# Designing a minibinder for a bacterial DNA repair methyltransferase

The surface this binder covers has a helical stretch at its centre, a cluster of lysine and arginine on one side, and a tyrosine and a glycine-rich loop on the other. It belongs to a bacterial methylated-DNA--[protein]-cysteine S-methyltransferase. All structures and outcomes here come from computation, not from measurement.

Target sequence: MLLTVSTLPSPVGPLALACDAEGRLRGVSFGEGLAKVMRREYPDVALVDGETPEAMRVRLDAYFAGDQAALGCIPWSLDGAVAADGFQARVWRGLADIPAGLTISYGEMARRAGEPGAAQAAGVALNRNPIAVVLPCHRVVGADGAMVGFGGGLERKTWLLRHEGALLL

Starting binder, 69 residues: MVELSEEDIDNIVKVVKEMTKDDPYVDEEDLKTEFVFLFQLTGNNRGITSSDEDAKELFEELKEEIMNR

Modelled complex:
Amino acid sequence: MLLTVSTLPSPVGPLALACDAEGRLRGVSFGEGLAKVMRREYPDVALVDGETPEAMRVRLDAYFAGDQAALGCIPWSLDGAVAADGFQARVWRGLADIPAGLTISYGEMARRAGEPGAAQAAGVALNRNPIAVVLPCHRVVGADGAMVGFGGGLERKTWLLRHEGALLL
Amino acid sequence: MVELSEEDIDNIVKVVKEMTKDDPYVDEEDLKTEFVFLFQLTGNNRGITSSDEDAKELFEELKEEIMNR
Repeated sequence: MLLTVSTLPSPVGPLALACDAEGRLRGVSFGEGLAKVMRREYPDVALVDGETPEAMRVRLDAYFAGDQAALGCIPWSLDGAVAADGFQARVWRGLADIPAGLTISYGEMARRAGEPGAAQAAGVALNRNPIAVVLPCHRVVGADGAMVGFGGGLERKTWLLRHEGALLL
Repeated sequence: MVELSEEDIDNIVKVVKEMTKDDPYVDEEDLKTEFVFLFQLTGNNRGITSSDEDAKELFEELKEEIMNR
């Protein structure tokens, strides 16, 4: 599989993006590490530098400008990923069901993914999310809304949640 | 401050090892990140405020066991 890698400026810093030939997002990270994640999930992947697809850039720019609905319009895929048929992919796919402005607990994510009581395993899966922001792992929080862990740092998690209206201050 | 129990710490180690066992790209820093995260999450579930420094220090004591997965 051939993935085009590009960088998009954003209010939370540069986003590294990996897009397939069908224009679907396969990876998003907050800087370094995208290649490692793409090779983990797609061992035979070829990574080439290129430009961000215009439709992808427009939708991400619109999301960061306040159009919350734009995020849900971004095509993504986990097809063929090493984790695609397991608990981790159930967690990742389940992220798409959390609306902007809402959060759920790690325990609730584990329950939705079919493993009630596996909050710790859900948390590890969320830290390994291949498509940050678009699969909104930032919307999963600890008990009473506690800000626990985030691959992009708690400052980015806080920013994204405030941007979406999930945090009042 | 109430500390996490030995059982809680053993469970954290077990989860880190299980969730990373088939990943050839995981290194010590990745394991430390996951361990520190789970330490914080478990503390939050217990109503305990814990520091990253306490978790990092404990990881250094346990890292040989964690890396043998």

The binder's first two helices meet the target's central helix around Q120, V124 and N127, and helix 2 also reaches target Y106 and V148. Binder aspartates D23, D27 and D30 face the target's basic patch of K36, R39, R40 and R128. Each mutant is made from the working design, the best so far, and compared with it.

## 1. N44D

With N44D, in helix 2, the modelled interaction gets weaker. Like asparagine, the aspartate hydrogen-bonds to the backbone of target A143 and rests against V148. Binder D23 loses its packing with target R40, but the local contacts offer no explanation. The working design keeps N44.

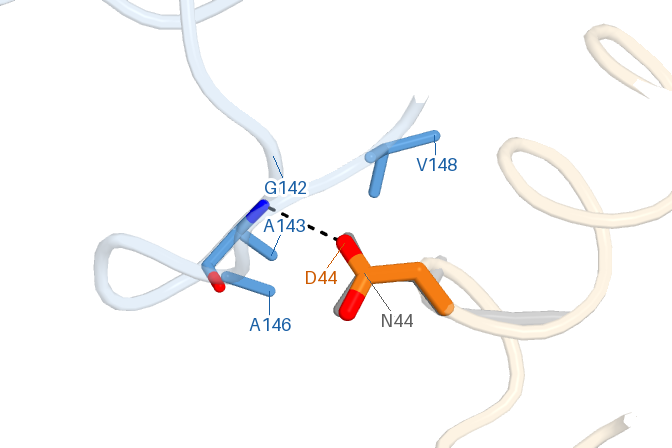
N44D beside target G142, A143, A146 and V148, with the old side chain gray, the new one orange and target residues blue. Each close-up shows one of several predicted models, with close polar atoms joined by dashes; some don't hold up in repeat predictions, and the text doesn't count them.

## 2. E34Y

E34Y makes the modelled interaction much stronger. The glutamate, in helix 2, touches and hydrogen-bonds to target N127. Tyrosine lies across target V124, N127 and R128 and hydrogen-bonds to R128, while binder M19 gains contact with target F87. A broad ring with a polar tip probably suits this partly greasy, partly polar surface. Y34 is carried forward.

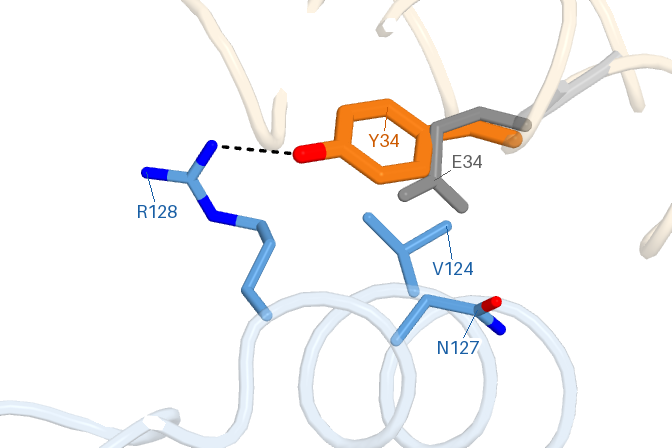
E34Y with target V124, N127 and R128.

## 3. T49D

The loop substitution T49D leaves the modelled interaction about the same. Neither side chain makes lasting contact with the target, so the added charge has no evident partner. T49 stays.

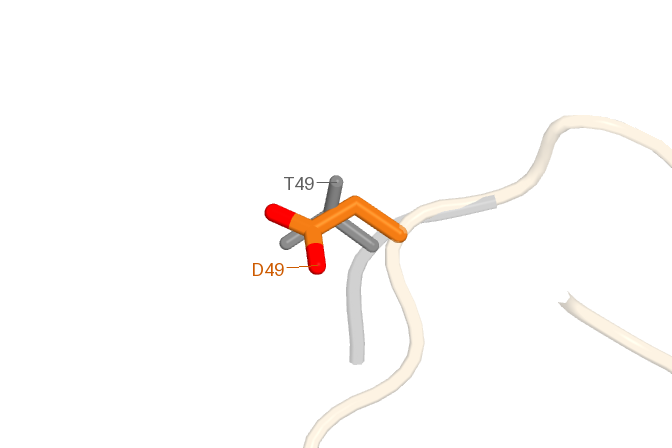
T49D, with no target residue close enough to draw.

## 4. V15A, Y25F, F37W, L41I

Together, V15A, Y25F, F37W and L41I weaken the modelled interaction greatly. In the working design, these positions span the site, from target R39 and R40 through Q120 to Y106 and V148. The mutant cannot be placed reliably on the target, so there are no new contacts to interpret, and it is dropped.

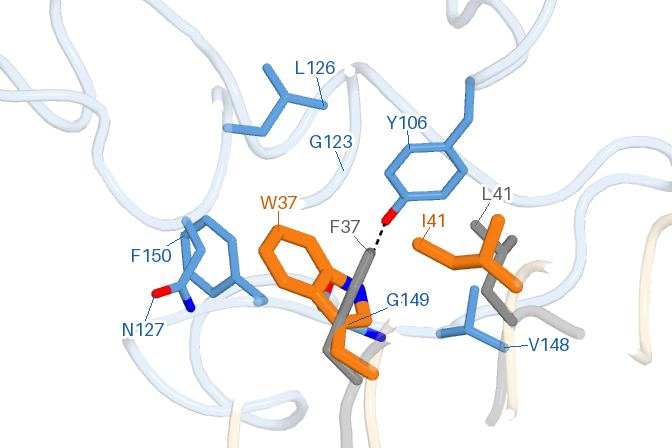
F37W and L41I near target Y106, G123, N127 and V148.

## 5. I12L, D23E, Y25R, F37H

The mutant combining I12L, D23E, Y25R and F37H has a weaker modelled interaction and is set aside. Binder E23 keeps the salt bridge to target R128 but loses contact with R40. Where binder Y25 leans on target R39 and R40, arginine only grazes them, perhaps because like charges repel. Binder H37 gains hydrogen bonds to target Y106 and N127 but leaves V148, and binder position 12 remains peripheral.

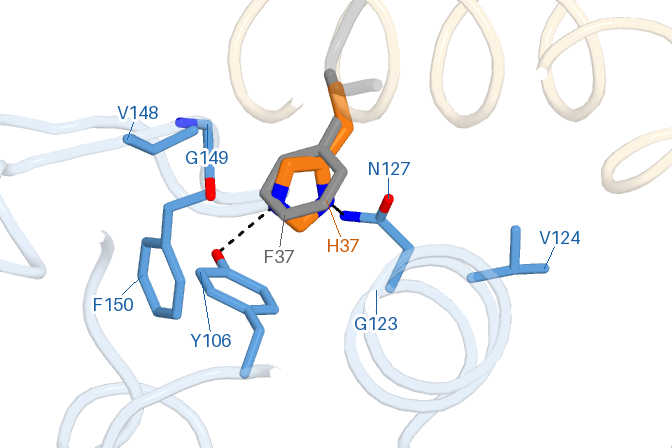
F37H among target Y106, G123, N127, V148 and G149.

## 6. M19L, D23M, F37W, L38M

A much weaker modelled interaction follows from M19L, D23M, F37W and L38M. Uncharged binder M23 cannot keep the salt bridge to target R128. Binder L19 loses methionine's contacts with target F87, Q88, V124 and A125, and binder M38 also leaves target V124. Binder W37 adds a hydrogen bond to target Y106. The effects cannot be separated, and no substitution is kept.

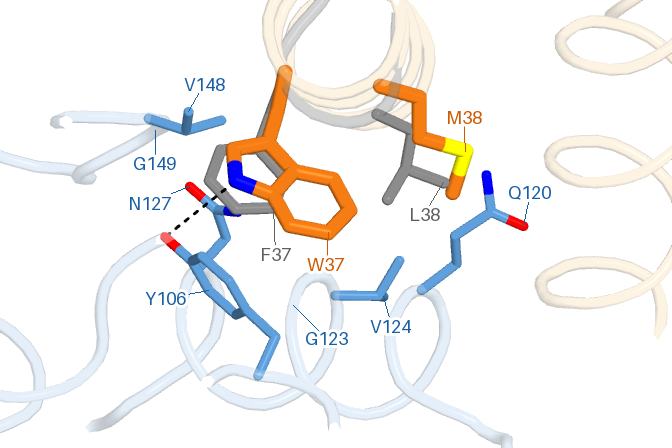
F37W and L38M with target Y106, Q120, G123 and V124.

## 7. Y34M

Y34M alone makes the modelled interaction much weaker. Methionine still touches target R128, but the hydrogen bond and the contacts with target V124 and N127 disappear. Binder M19 and F37 also lose contacts, suggesting that the tyrosine helps seat both helices. Y34 remains.

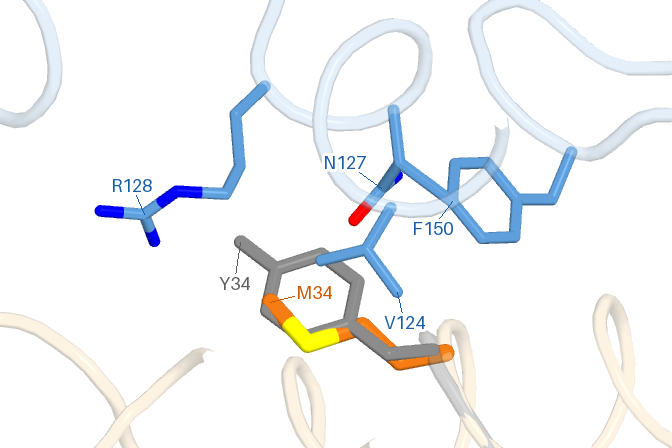
Y34M facing target V124, N127, R128 and F150.

## 8. M19A, L38V, T42I, N44D

With M19A, L38V, T42I and N44D, the modelled interaction gets stronger. In helix 1, A19 gives up most of methionine's contacts but still touches target V124 and gains a backbone hydrogen bond to Q88. Binder V38 keeps only target Q120, binder I42 replaces a hydrogen bond to that glutamine with packing, and binder L41 now reaches it too. Binder D44 meets target V148.

Smaller side chains may let the helices settle differently, though no single substitution can be credited. All four enter the working design, including N44D, which is unfavorable alone in the starting binder.

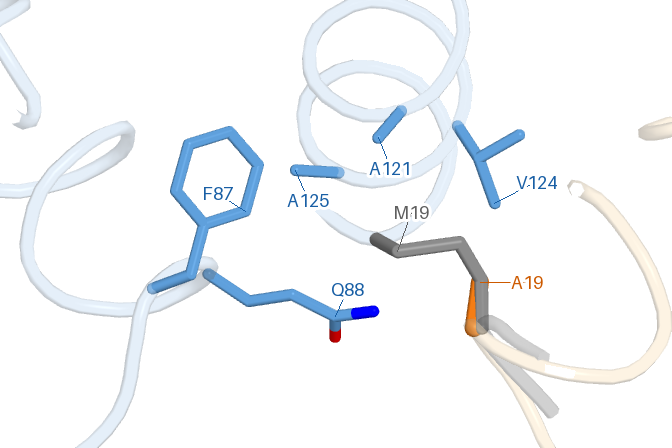
M19A beside target F87, Q88, A121, V124 and A125.

## 9. Y25Q

The modelled interaction is essentially unchanged by Y25Q. This loop residue gives up target R40, stays against R39 and adds a hydrogen bond to the R39 backbone. The loss and gain may offset each other. Y25 is retained.

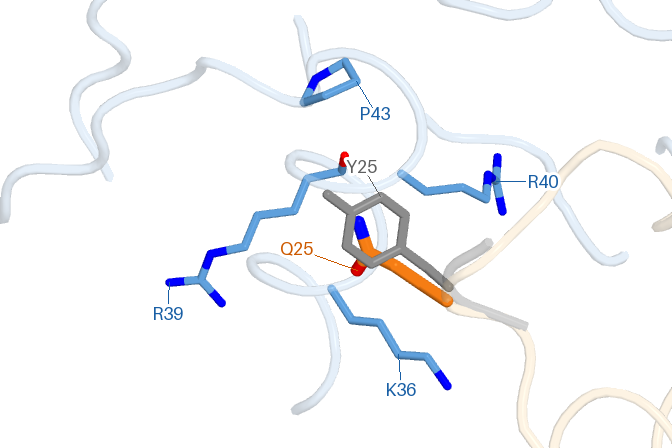
Y25Q near target K36, R39, R40 and P43.

## 10. Y25E

After Y25E, the modelled interaction holds steady. Glutamate keeps tyrosine's contacts with target R39 and R40, adds K36 and forms a salt bridge with R39. Surface charge pairs often yield little because both partners must shed water, which may apply here. The substitution is not adopted.

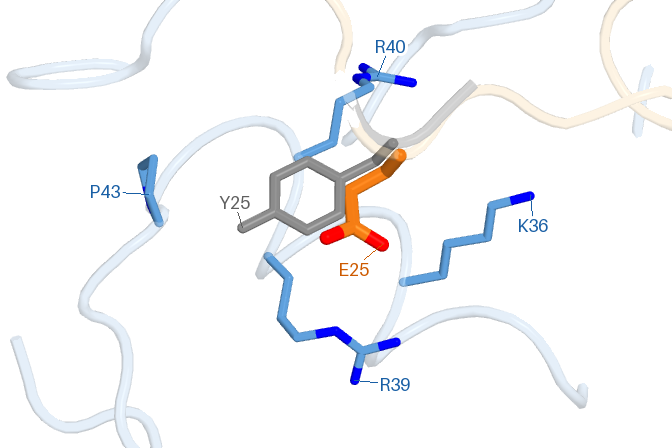
Y25E with target K36, R39, R40 and P43.

## 11. V15L, D23E, F37L, D44W

Combining V15L, D23E, F37L and D44W sharply weakens the modelled interaction. Binder L37 loses phenylalanine's contacts with target Y106, N127 and V148. Binder Y25 comes away from the basic patch, and binder N11 loses a hydrogen bond to target Q120. Binder E23 preserves its salt bridge, L15 gains target V124 and W44 hydrogen-bonds to target D144, but these apparently fail to compensate. The mutant is discarded.

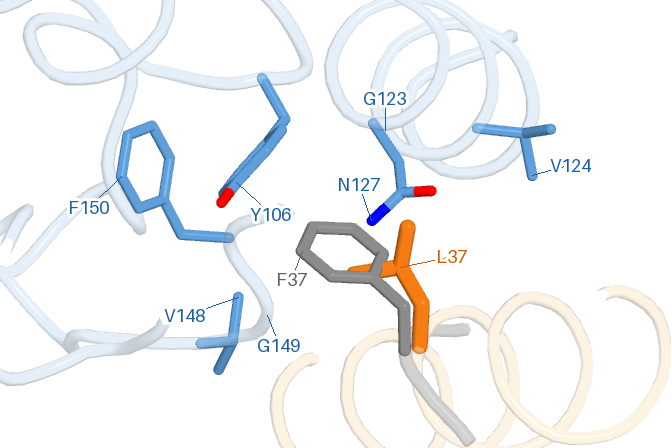
F37L among target Y106, G123, V124, N127 and V148.

## 12. D30E, Y34M, L41Y, E64P

The modelled interaction becomes far weaker with D30E, Y34M, L41Y and E64P, so none is kept. Binder E30 adds salt bridges to target R40 and R128, while binder Y41 trades target V148 for A119. Y34M, already costly alone, again removes the hydrogen bond to target R128. Binder P64 has no stable target contact, though proline could disrupt helix 3.

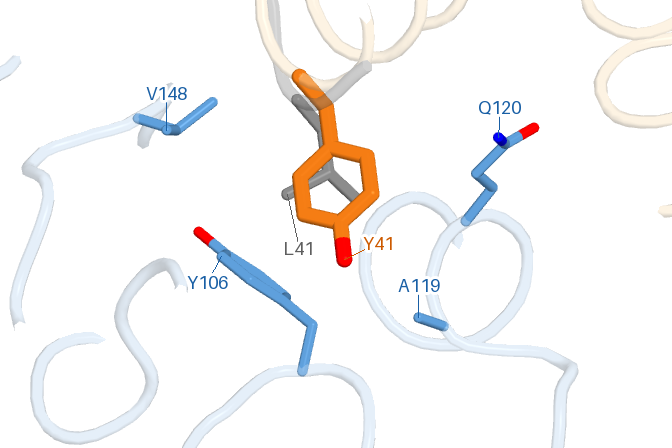
L41Y beside target Y106, A119, Q120 and V148.

## 13. V15S, F37L, V38T, I42M

V15S, F37L, V38T and I42M give a weaker modelled interaction. Binder L37 retains only target G123. Binder T38 still meets target Q120, but binder S15 and M42 merely brush it and binder N11 loses its hydrogen bond there. Looser packing along the target's central helix is a plausible cause. The working design stands.

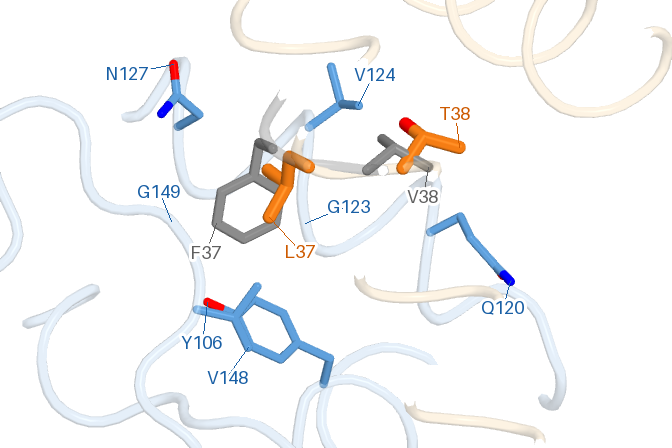
F37L and V38T with target Y106, Q120, G123 and V148.

## 14. T20D, Y34L, V38N, L41T

Under T20D, Y34L, V38N and L41T, the modelled interaction gets much weaker. The mutant removes the binder's tyrosine from target V124, N127 and R128, and makes two hydrophobic neighbours of target Q120 polar. Either could matter, but no trustworthy bound arrangement emerges to show how. Nothing is carried forward.

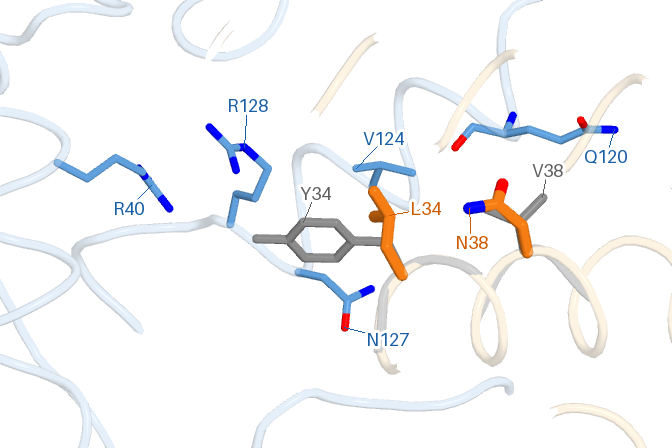
Y34L and V38N laid onto the earlier design's pose, near target Q120, V124, N127 and R128.

## 15. S50L

S50L strengthens the modelled interaction and joins the working design. Neither serine nor leucine at this loop position touches the target consistently, although binder D44 gains contacts with target G142 and A143. The effect may be indirect, and the contacts do not show how it arises.

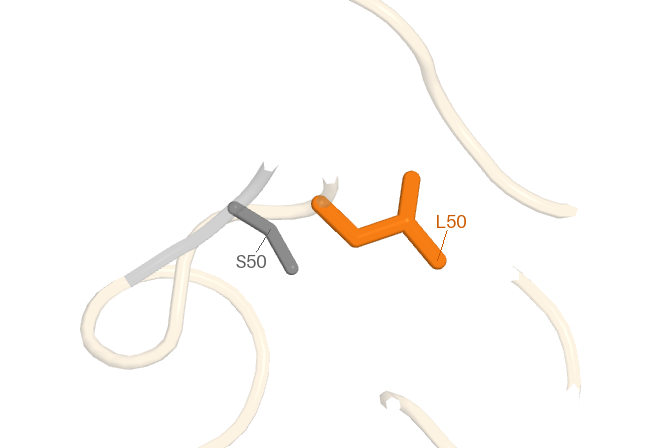
S50L, with no target residue near enough to show.

## 16. A19L

A19L leaves the modelled interaction far weaker. Leucine keeps the backbone hydrogen bond to target Q88 and the contact with V124, and adds packing against Q88 and A121. Binder Y25, meanwhile, loses target K36. The contacts poorly explain so large a drop, though extra bulk may disturb how helix 1 sits in this design. A19 stays.

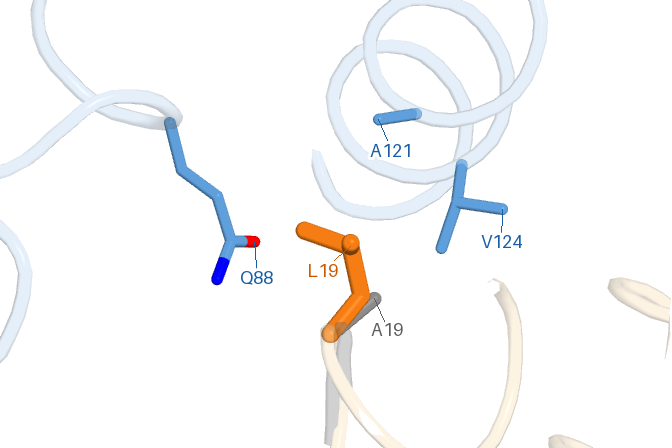
A19L facing target Q88, A121 and V124.

## 17. F37Q

F37Q makes little difference to the modelled interaction. Phenylalanine touches target Y106, G123, V148 and G149, whereas glutamine keeps only G123 and hydrogen-bonds to target N127. That bond may make up for the lost packing, so a ring appears optional here. The working design keeps F37.

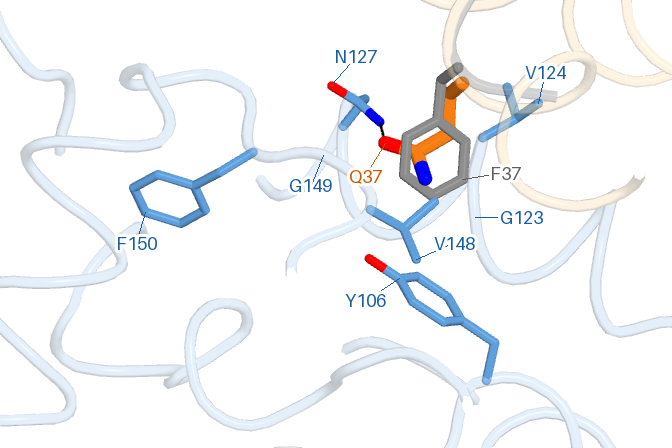
F37Q among target Y106, G123, N127, V148 and G149.

## 18. V15T, D23A, Y34W, F37N

With V15T, D23A, Y34W and F37N, the modelled interaction weakens greatly. Binder W34 covers the same target residues as tyrosine, plus R40, but lacks the hydrogen bond to R128. Binder A23 loses the salt bridge to that arginine, although binder D22 forms one. Binder N37 hydrogen-bonds to target N127, and binder T15 adds target A121. Altered bonding around target R128 may contribute, but is not tested separately. The mutant is dropped.

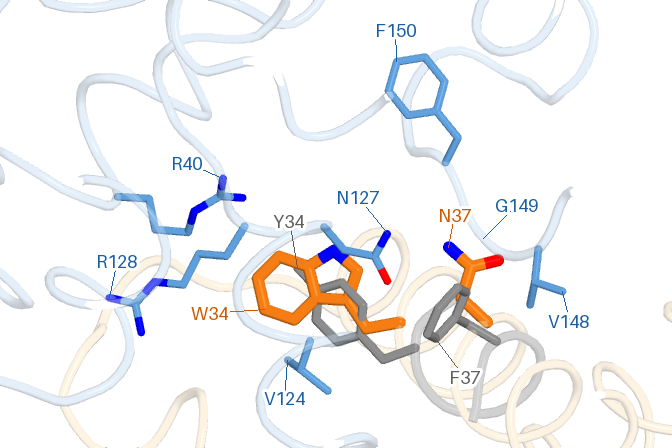
F37N and Y34W near target R40, V124, N127, R128 and G149.

## The final design

The best design is mutant 15, carrying M19A, E34Y, L38V, T42I, N44D and S50L. Its modelled interaction is much stronger than the starting binder's, and its interface is predicted with confidence.

Final sequence: MVELSEEDIDNIVKVVKEATKDDPYVDEEDLKTYFVFVFQLIGDNRGITLSDEDAKELFEELKEEIMNR

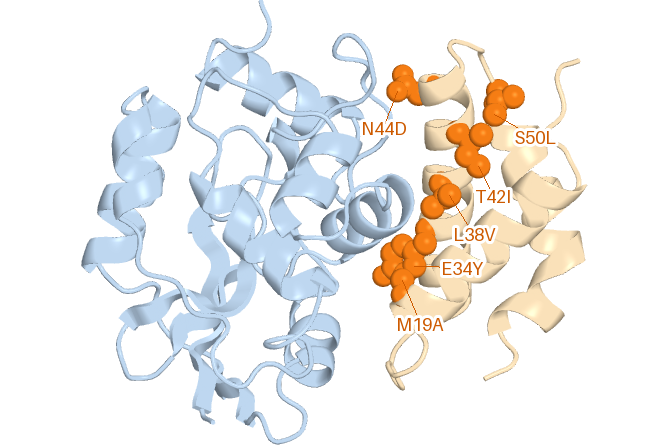
The final complex, with the target pale blue, the binder pale orange and side chains that differ from the start as orange spheres.

## What this target wants from a binder

Above all, the predictions favor tyrosine at binder position 34, lying across target V124, N127 and R128 and hydrogen-bonding to the arginine. They also favor a small alanine at 19, in a design where hydrophobic V15, V38, L41 and I42 surround target Q120. Leucine at binder position 50 helps without steady contact.

Binder D23, D27 and D30 supply salt bridges to the basic patch, though none is tested alone. Binder position 25 accepts tyrosine, glutamine or glutamate, and position 37 takes either phenylalanine for packing or glutamine for a hydrogen bond.

The clearest things to avoid in the binder are methionine at 34 and leucine at 19. Combinations that replace Y34, remove the acid at 23 or put polar residues in place of the hydrophobic ones around target Q120 also weaken the modelled interaction, even when some add contacts elsewhere.